Recognition of a ROK family protein by a helical minibinder

A tyrosine on one helix of the target, a ROK family protein, lay at the center of this site, offering a ring for nonpolar packing and a hydroxyl for hydrogen bonding. The binder had 78 residues. All structures and outcomes described here were computed, and none was measured.

Target sequence: MKDENNQFITTVAILTRRLKEGKSYDDFRKAWYHTTGFGVEGKEKGGSNKMVTLINVFDPREIVVLGFATTTLEQLKDALDIDVTYRGENPMDKIIEPEIGRKFCAVISEDDFSAVGEIPYKPPGVAGKETNMEEFYKNLKALERLFEEASKKRDEINEARKREERRGNT

Starting binder: SIEALFKILERVADKSGKFSDRMRALIDEFRQAKSASEFGALLQKNKGELRELAEKSILGFLFVQVLGSILYNYEQLE

The two are predicted to dock like this:
């Protein structure tokens, strides 16, 4: 079936980072170029390219970024292939500590409980469209492959950078 | 390096289909800037077109993000 390449999938990347001592969110924001306007203003088709940045109440040096994207699998693959190289060219190692927590999730349901309405069970849905569970889990398997490939390439780039630093120090 | 980031912009343009020519024109323009001040001025001049590109696709969003990193790199040199 070739329909999976034409289907839009909403994903969220959850990236947990720690600011180095003496660094602020403003330092991070300048280096990472966070603009909150791009994804929010483009909401006419449901899910969008949106970022939510969180500061841990109990550990203000911990930053959590929730990056939302609605893409086809092909669009996501193209973006990941480039993003891995971009991260290697912009490592931010003067601002954040090297340990980065990464979770990659597909959105199975969006629920808005602020609206007045009936209480009974509502089926899961995203952007006003009920989630097809069979299709969702097939797409989840494809996403797993894409993110594993990206993680492997990221590790290879990081190892190459570490080898270059050791050569330069010896 | 700044040149490596410009090459990343070119890869984004190559994958962006109908937006490729617009992105390449922007890359040519941004390459003329030689300082943080000049680069920032070009970002401000083109902000409407950049917003449109970022809203249209994930690759458009990535394009703008990489431009921001180039500005940051110029600021670090100065």
């Amino acid at each position: 079936m070739k329909d999976e390449n034409n289907q839009f999938i909403t994903t969220v990347a959850i990236l947990t980072r720690r600011l180095k001592e003496g660094k602020s969110y403003d330092d991070f924001r300048k280096a990472w170029y966070h603009t909150t306007g791009f994804g929010v203003e483009g909401k006419e088709k449901g899910g969008s390219n949106k970022m939510v940045t969180l500061i841990n109440v109990f550990d203000p040096r911990e930053i959590v970024v929730l990056g939302f994207a609605t893409t086809t699998l092909e669009q996501l693959k193209d973006a990941l292939d480039i993003d891995v190289t971009y991260r290697g060219e912009n490592p931010m190692d003067k601002i954040i500590e090297p340990e980065i927590g990464r979770k990659f999730c597909a959105v199975i349901s969006e629920d808005d409980f602020s609206a007045v309405g009936e209480i009974p069970y509502k089926p899961p849905g995203v952007a006003g469209k009920e989630t097809n569970m069979e299709e969702f889990y097939k797409n989840l398997k494809a996403l797993e492959r894409l993110f594993e490939e990206a993680s492997k390439k990221r590790d290879e780039i990081n190892e190459a950078r570490k080898r270059e630093e050791r050569r330069g120090n010896t | 390096s700044i040149e490596a980031l410009f090459k990343i912009l070119e890869r984004v343009a190559d994958k962006s289909g109908k937006f490729s020519d617009r992105m390449r024109a922007l890359i040519d323009e941004f390459r003329q800037a030689k300082s943080a001040s000049e680069f920032g001025a070009l970002l401000q001049k083109n902000k409407g077109e950049l917003r449109e590109l970022a809203e249209k696709s994930i690759l458009g969003f990535l394009f703008v993000q990489v431009l921001g990193s180039i500005l940051y790199n110029y600021e670090q040199l100065e």

That tyrosine, Y86, met binder residues L5 and I8 from helix 1 and L62, Q65, V66 and S69 from helix 4. Each candidate was compared with the parent, the best design so far, which at first was the starting binder.

Under the binder substitutions R11L, E55M and Y72W, predicted affinity went down sharply, and no reliable complex emerged. In the parent, R11 lay against target I82 and hydrogen-bonded to T85, E55 sat near the like-charged target E41, and Y72 rested on target K30 and A31. Leucine could not have kept the hydrogen bond, though its share of the loss was unknown.

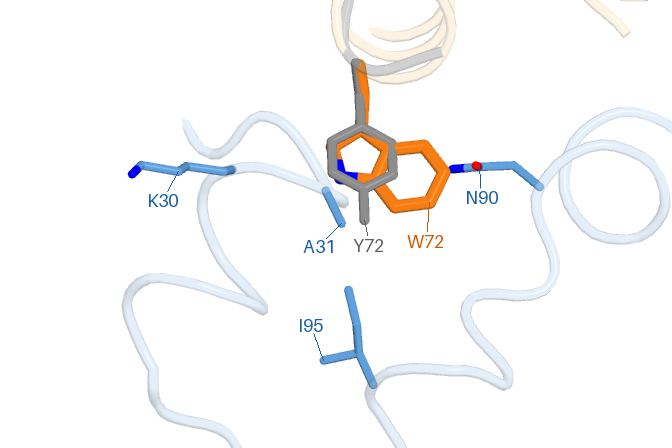
Y72W near target K30 and A31, overlaid on the parent's pose, with the old side chain gray, the new one orange and target residues blue. Throughout, dashed lines are the polar contacts of just the one model drawn; some don't hold up in repeat predictions, and the text doesn't count them.

What I8P, S57P and L62V produced was much weaker predicted binding, with no dependable pose. I8 had covered target T85, Y86 and E89, L62 had touched I82 and Y86, and the backbone of loop residue S57 had bonded to target N49. Proline lacks an amide hydrogen and may have disturbed both helix 1 and the loop.

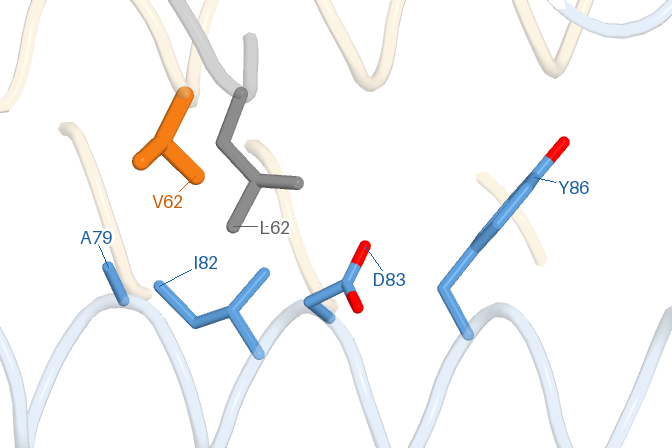
L62V with target A79, I82, D83 and Y86.

Carrying V12A, G48P and Q65E, the binder was predicted to attach less firmly. E65 stayed on target Y86 and gained a salt bridge to R87, but the small A12 only grazed target I82, which R11 also left. P48 lay in helix 3 without lasting target contact. Thinner packing or a strained helix may have outweighed the new charge pair.

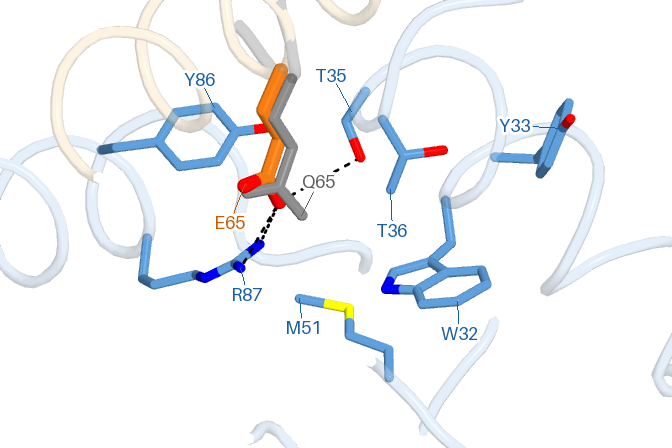
Q65E among target W32, Y33, Y86 and R87.

R51Y, I58N and V66M, when placed in the parent, shifted modelled binding very unfavorably and left the pose uncertain. R51 had leaned on target F38, I58 on T71 and A79, and V66 on Y86. A polar amide at 58 plausibly suited that small, largely nonpolar patch poorly.

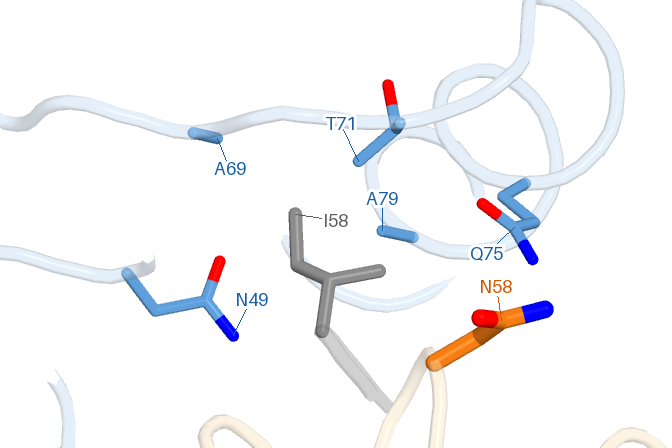
I58N near target T71 and A79, overlaid on the parent's pose.

Introduced together, K15H, F61M and S69L were a major setback for predicted binding, and the binder could not be placed reliably. K15 had only brushed target D78 and I82, while F61 lay on target M51. S69 had hydrogen-bonded to target Y86 and N90, which a leucine side chain could not do.

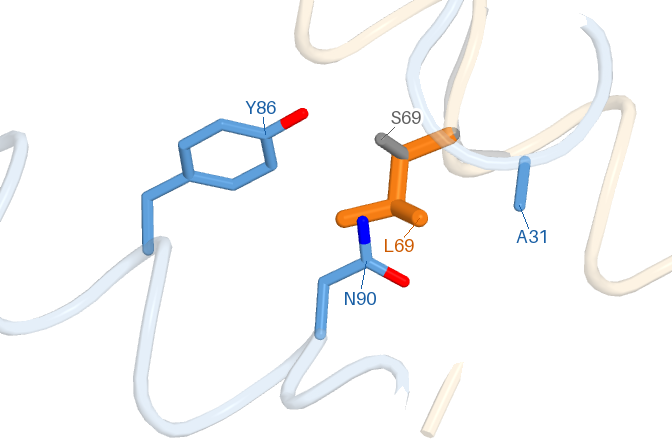
S69L beside target Y86 and N90, overlaid on the parent's pose.

Under K15R, E55N and L62M, computed affinity went down. R15 formed a salt bridge with target D81 and packed against I82, N55 removed a charge near target E41, and M62 lay on A79, I82 and D83 but no longer on Y86. These mostly reasonable contacts did not explain the decline.

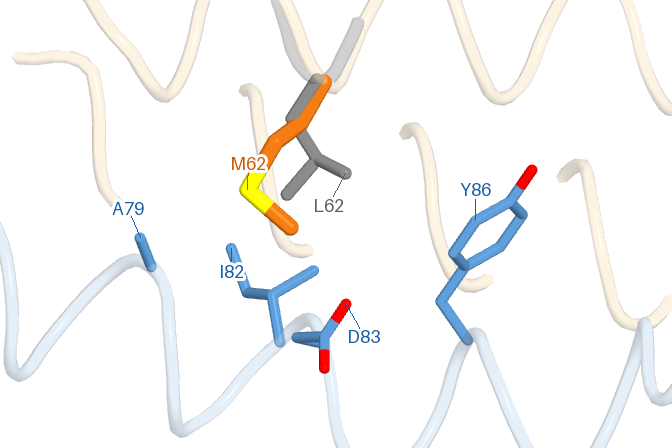
L62M with target A79, I82, D83 and Y86.

The combination I8V, E55T and L62V produced far weaker predicted binding and no trustworthy pose. Both valines shortened side chains that had reached target Y86, and valine favors helices less than leucine does, so packing and helix stability may both have suffered.

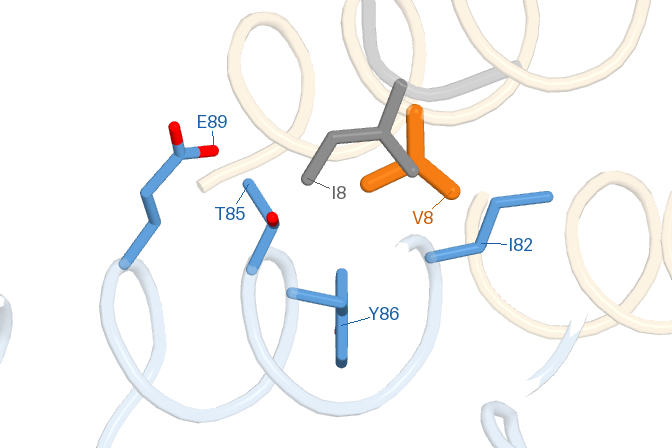
I8V with target T85, Y86 and E89.

With S35N, I58L and Q65P, the binder was expected to attach much less firmly, and its position was unresolved. Loop residue S35 had made no regular target contact, and leucine altered the branching presented to target T71 and A79. The likeliest cause was proline within helix 4, where Q65 had faced target Y86.

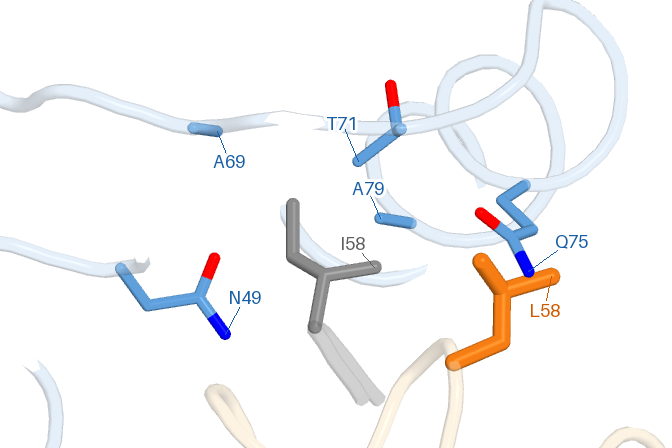
I58L near target T71 and A79, overlaid on the parent's pose.

Placing R11L, V66T and Y72D in the parent shifted predicted binding strongly for the worse, again without a credible complex. The substitutions removed the group that bonded to target T85, put a hydroxyl where valine had met Y86, and replaced the ring on K30 and A31 with a short acid. Any of these could have mattered.

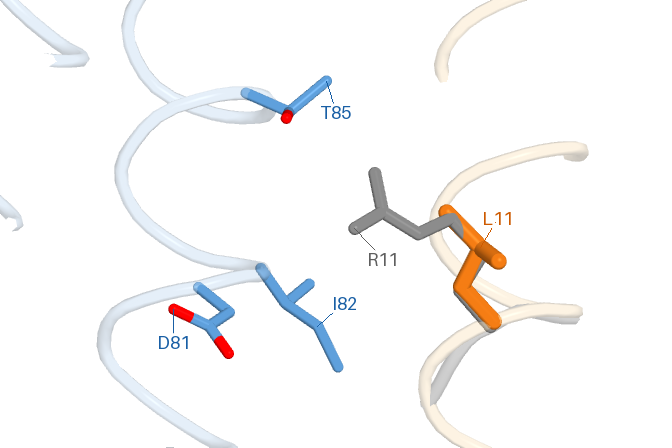
R11L near target I82 and T85, overlaid on the parent's pose.

E55T, Y72W and N73S were a setback for modelled binding. T55 skimmed the target loop at E41, K45 and G47, W72 packed on A31 and H34 instead of K30 and A31, and S73 lost a faint contact with N90. Because a pose survived, neither E55T nor Y72W seemed sufficient to explain the earlier collapses.

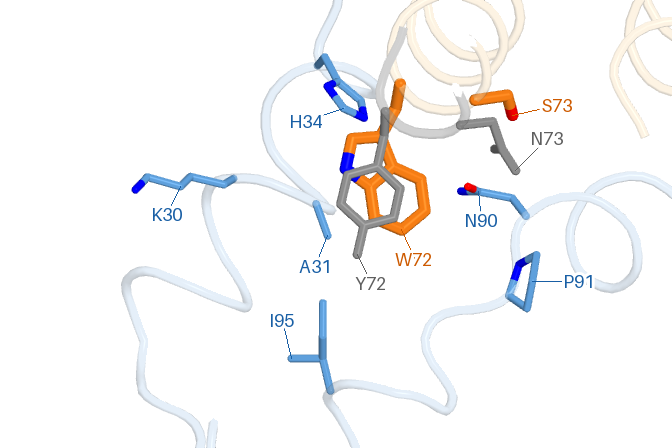
Y72W and N73S with target K30, A31, H34 and N90.

Under K47R, L59F and F61M, predicted affinity went up, and this candidate became the parent. F59 kept leucine's contacts with target D78 and A79 and extended to Q75, while M61 lay on target N49 where phenylalanine had met M51. R47 made no persistent contact. Elsewhere, binder L43 reached target Y33 and I58 reached target A69, although L62 left Y86. The broader ring at 59 may have helped, but no substitution was tested alone.

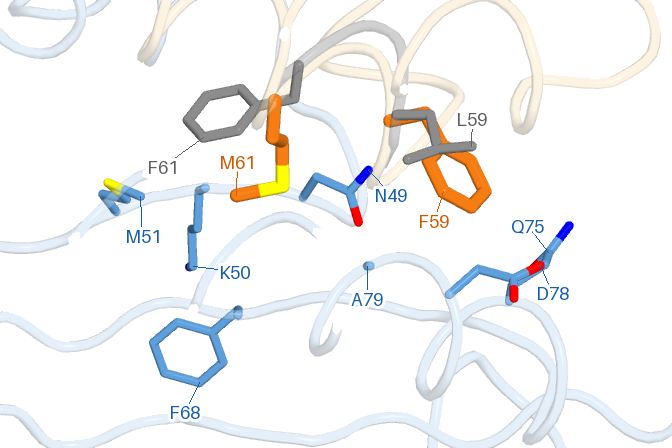
F61M and L59F with target N49, M51, Q75, D78 and A79.

What K18E, N46H and Q65E produced was essentially unaltered predicted binding, so the parent was retained. Positions 18 and 46 made no lasting target contact. E65 turned a hydrogen bond with target R87 into a salt bridge and bonded to W32, but gave up packing on H34 and M51 and approached the acidic D83. Gains and costs may have cancelled.

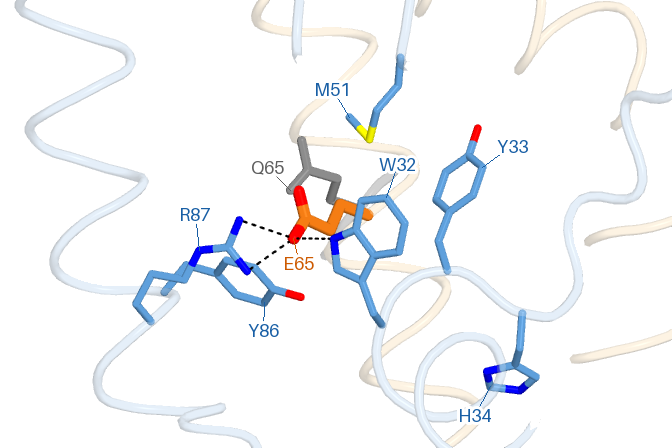
Q65E among target W32, H34, M51, Y86 and R87.

Carrying L43F, F59K and L62V, the binder was predicted to attach far less firmly, with no settled pose. The candidate enlarged the residue against target Y33, exchanged the ring over Q75, D78 and A79 for a flexible cation, and shortened the leucine on A79 and D83. Every candidate containing L62V had lost its pose, which suggested, without proving, that valine fitted poorly there.

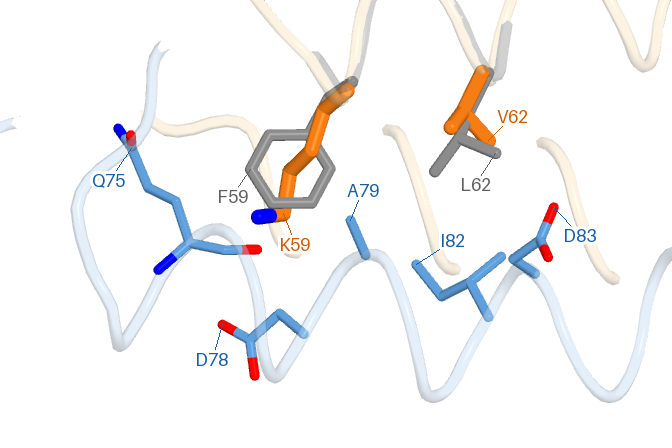
F59K and L62V near target D78, A79 and D83, overlaid on the parent's pose.

E3P, V12L and Q65E, when placed in the parent, shifted predicted binding favorably, and all were carried forward. P3, near the start of helix 1, had no steady target contact, and L12 offered a larger side chain to target I82. E65 again bonded to target W32 and R87, this time with no repulsion from D83 apparent. Binder E55 gained backbone hydrogen bonds to target S48 and N49, while S57 lost its bond to N49. Q65E had now accompanied a loss, a tie and a gain, so its value apparently depended on its companions.

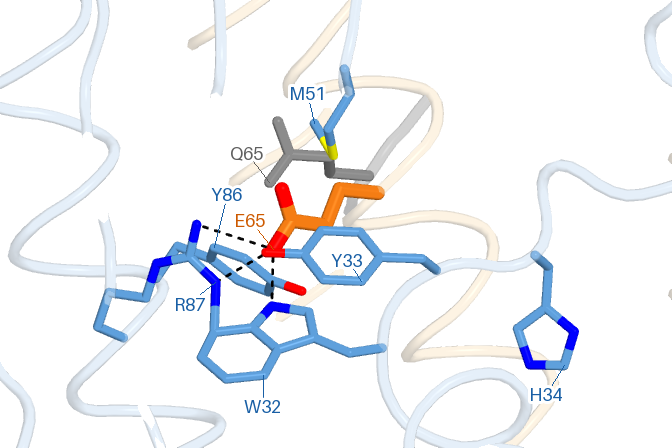
Q65E among target W32, Y33, Y86 and R87.

Introduced into this binder, R11M, K15L and E55D were a severe setback for predicted binding, and no reliable complex remained. Methionine could not replace arginine's hydrogen bond to target T85, and leucine removed a positive charge beside D78. E55 had lain along target K45 and G47 and bonded to the backbone of G46, which the shorter aspartate may have been unable to reach.

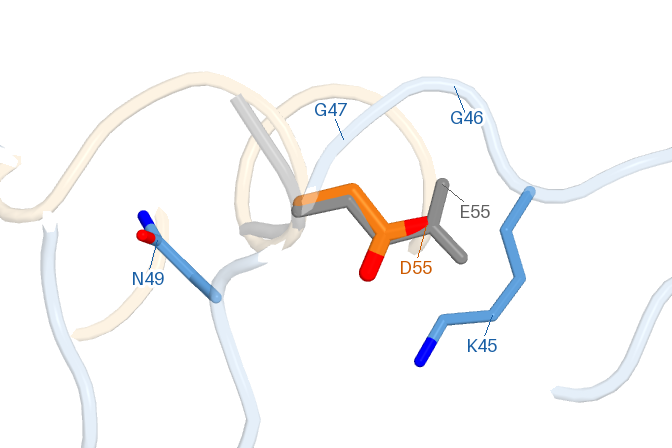
E55D near target K45, G46, G47 and N49, overlaid on the parent's pose.

The best design therefore carried E3P, V12L, K47R, L59F, F61M and Q65E. It was predicted to bind far better than the starting binder, with a confidently modelled interface.

Final binder: SIPALFKILERLADKSGKFSDRMRALIDEFRQAKSASEFGALLQKNRGELRELAEKSIFGMLFVEVLGSILYNYEQLE

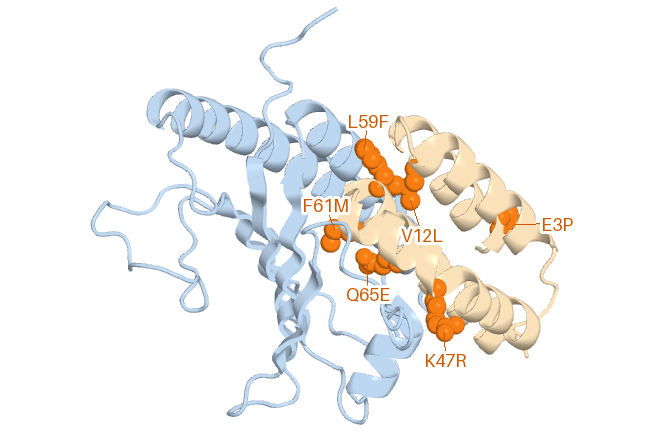
The final complex, with the target pale blue, the binder pale orange and side chains that differ from the start as orange spheres.

The predictions favored nonpolar cover along the target helix bearing Y86: binder L5, I8 and V66 on the tyrosine, leucine at 12 on I82, and I58, an aromatic residue at 59 and L62 around A79. Flexible M61 on target N49 and the ring of Y72 on target K30 and A31 extended the interface. The favored polar partners were binder R11 for target T85, E55 for the loop from K45 to N49, a small hydroxyl at 69 for Y86 and N90, and, in the right setting, E65 for W32 and R87. The predictions argued against prolines well inside helices, shortened side chains at 8, 12 and 62, and the loss of hydrogen-bonding groups at 11 and 69. Since substitutions always came in groups, these preferences remained inferences.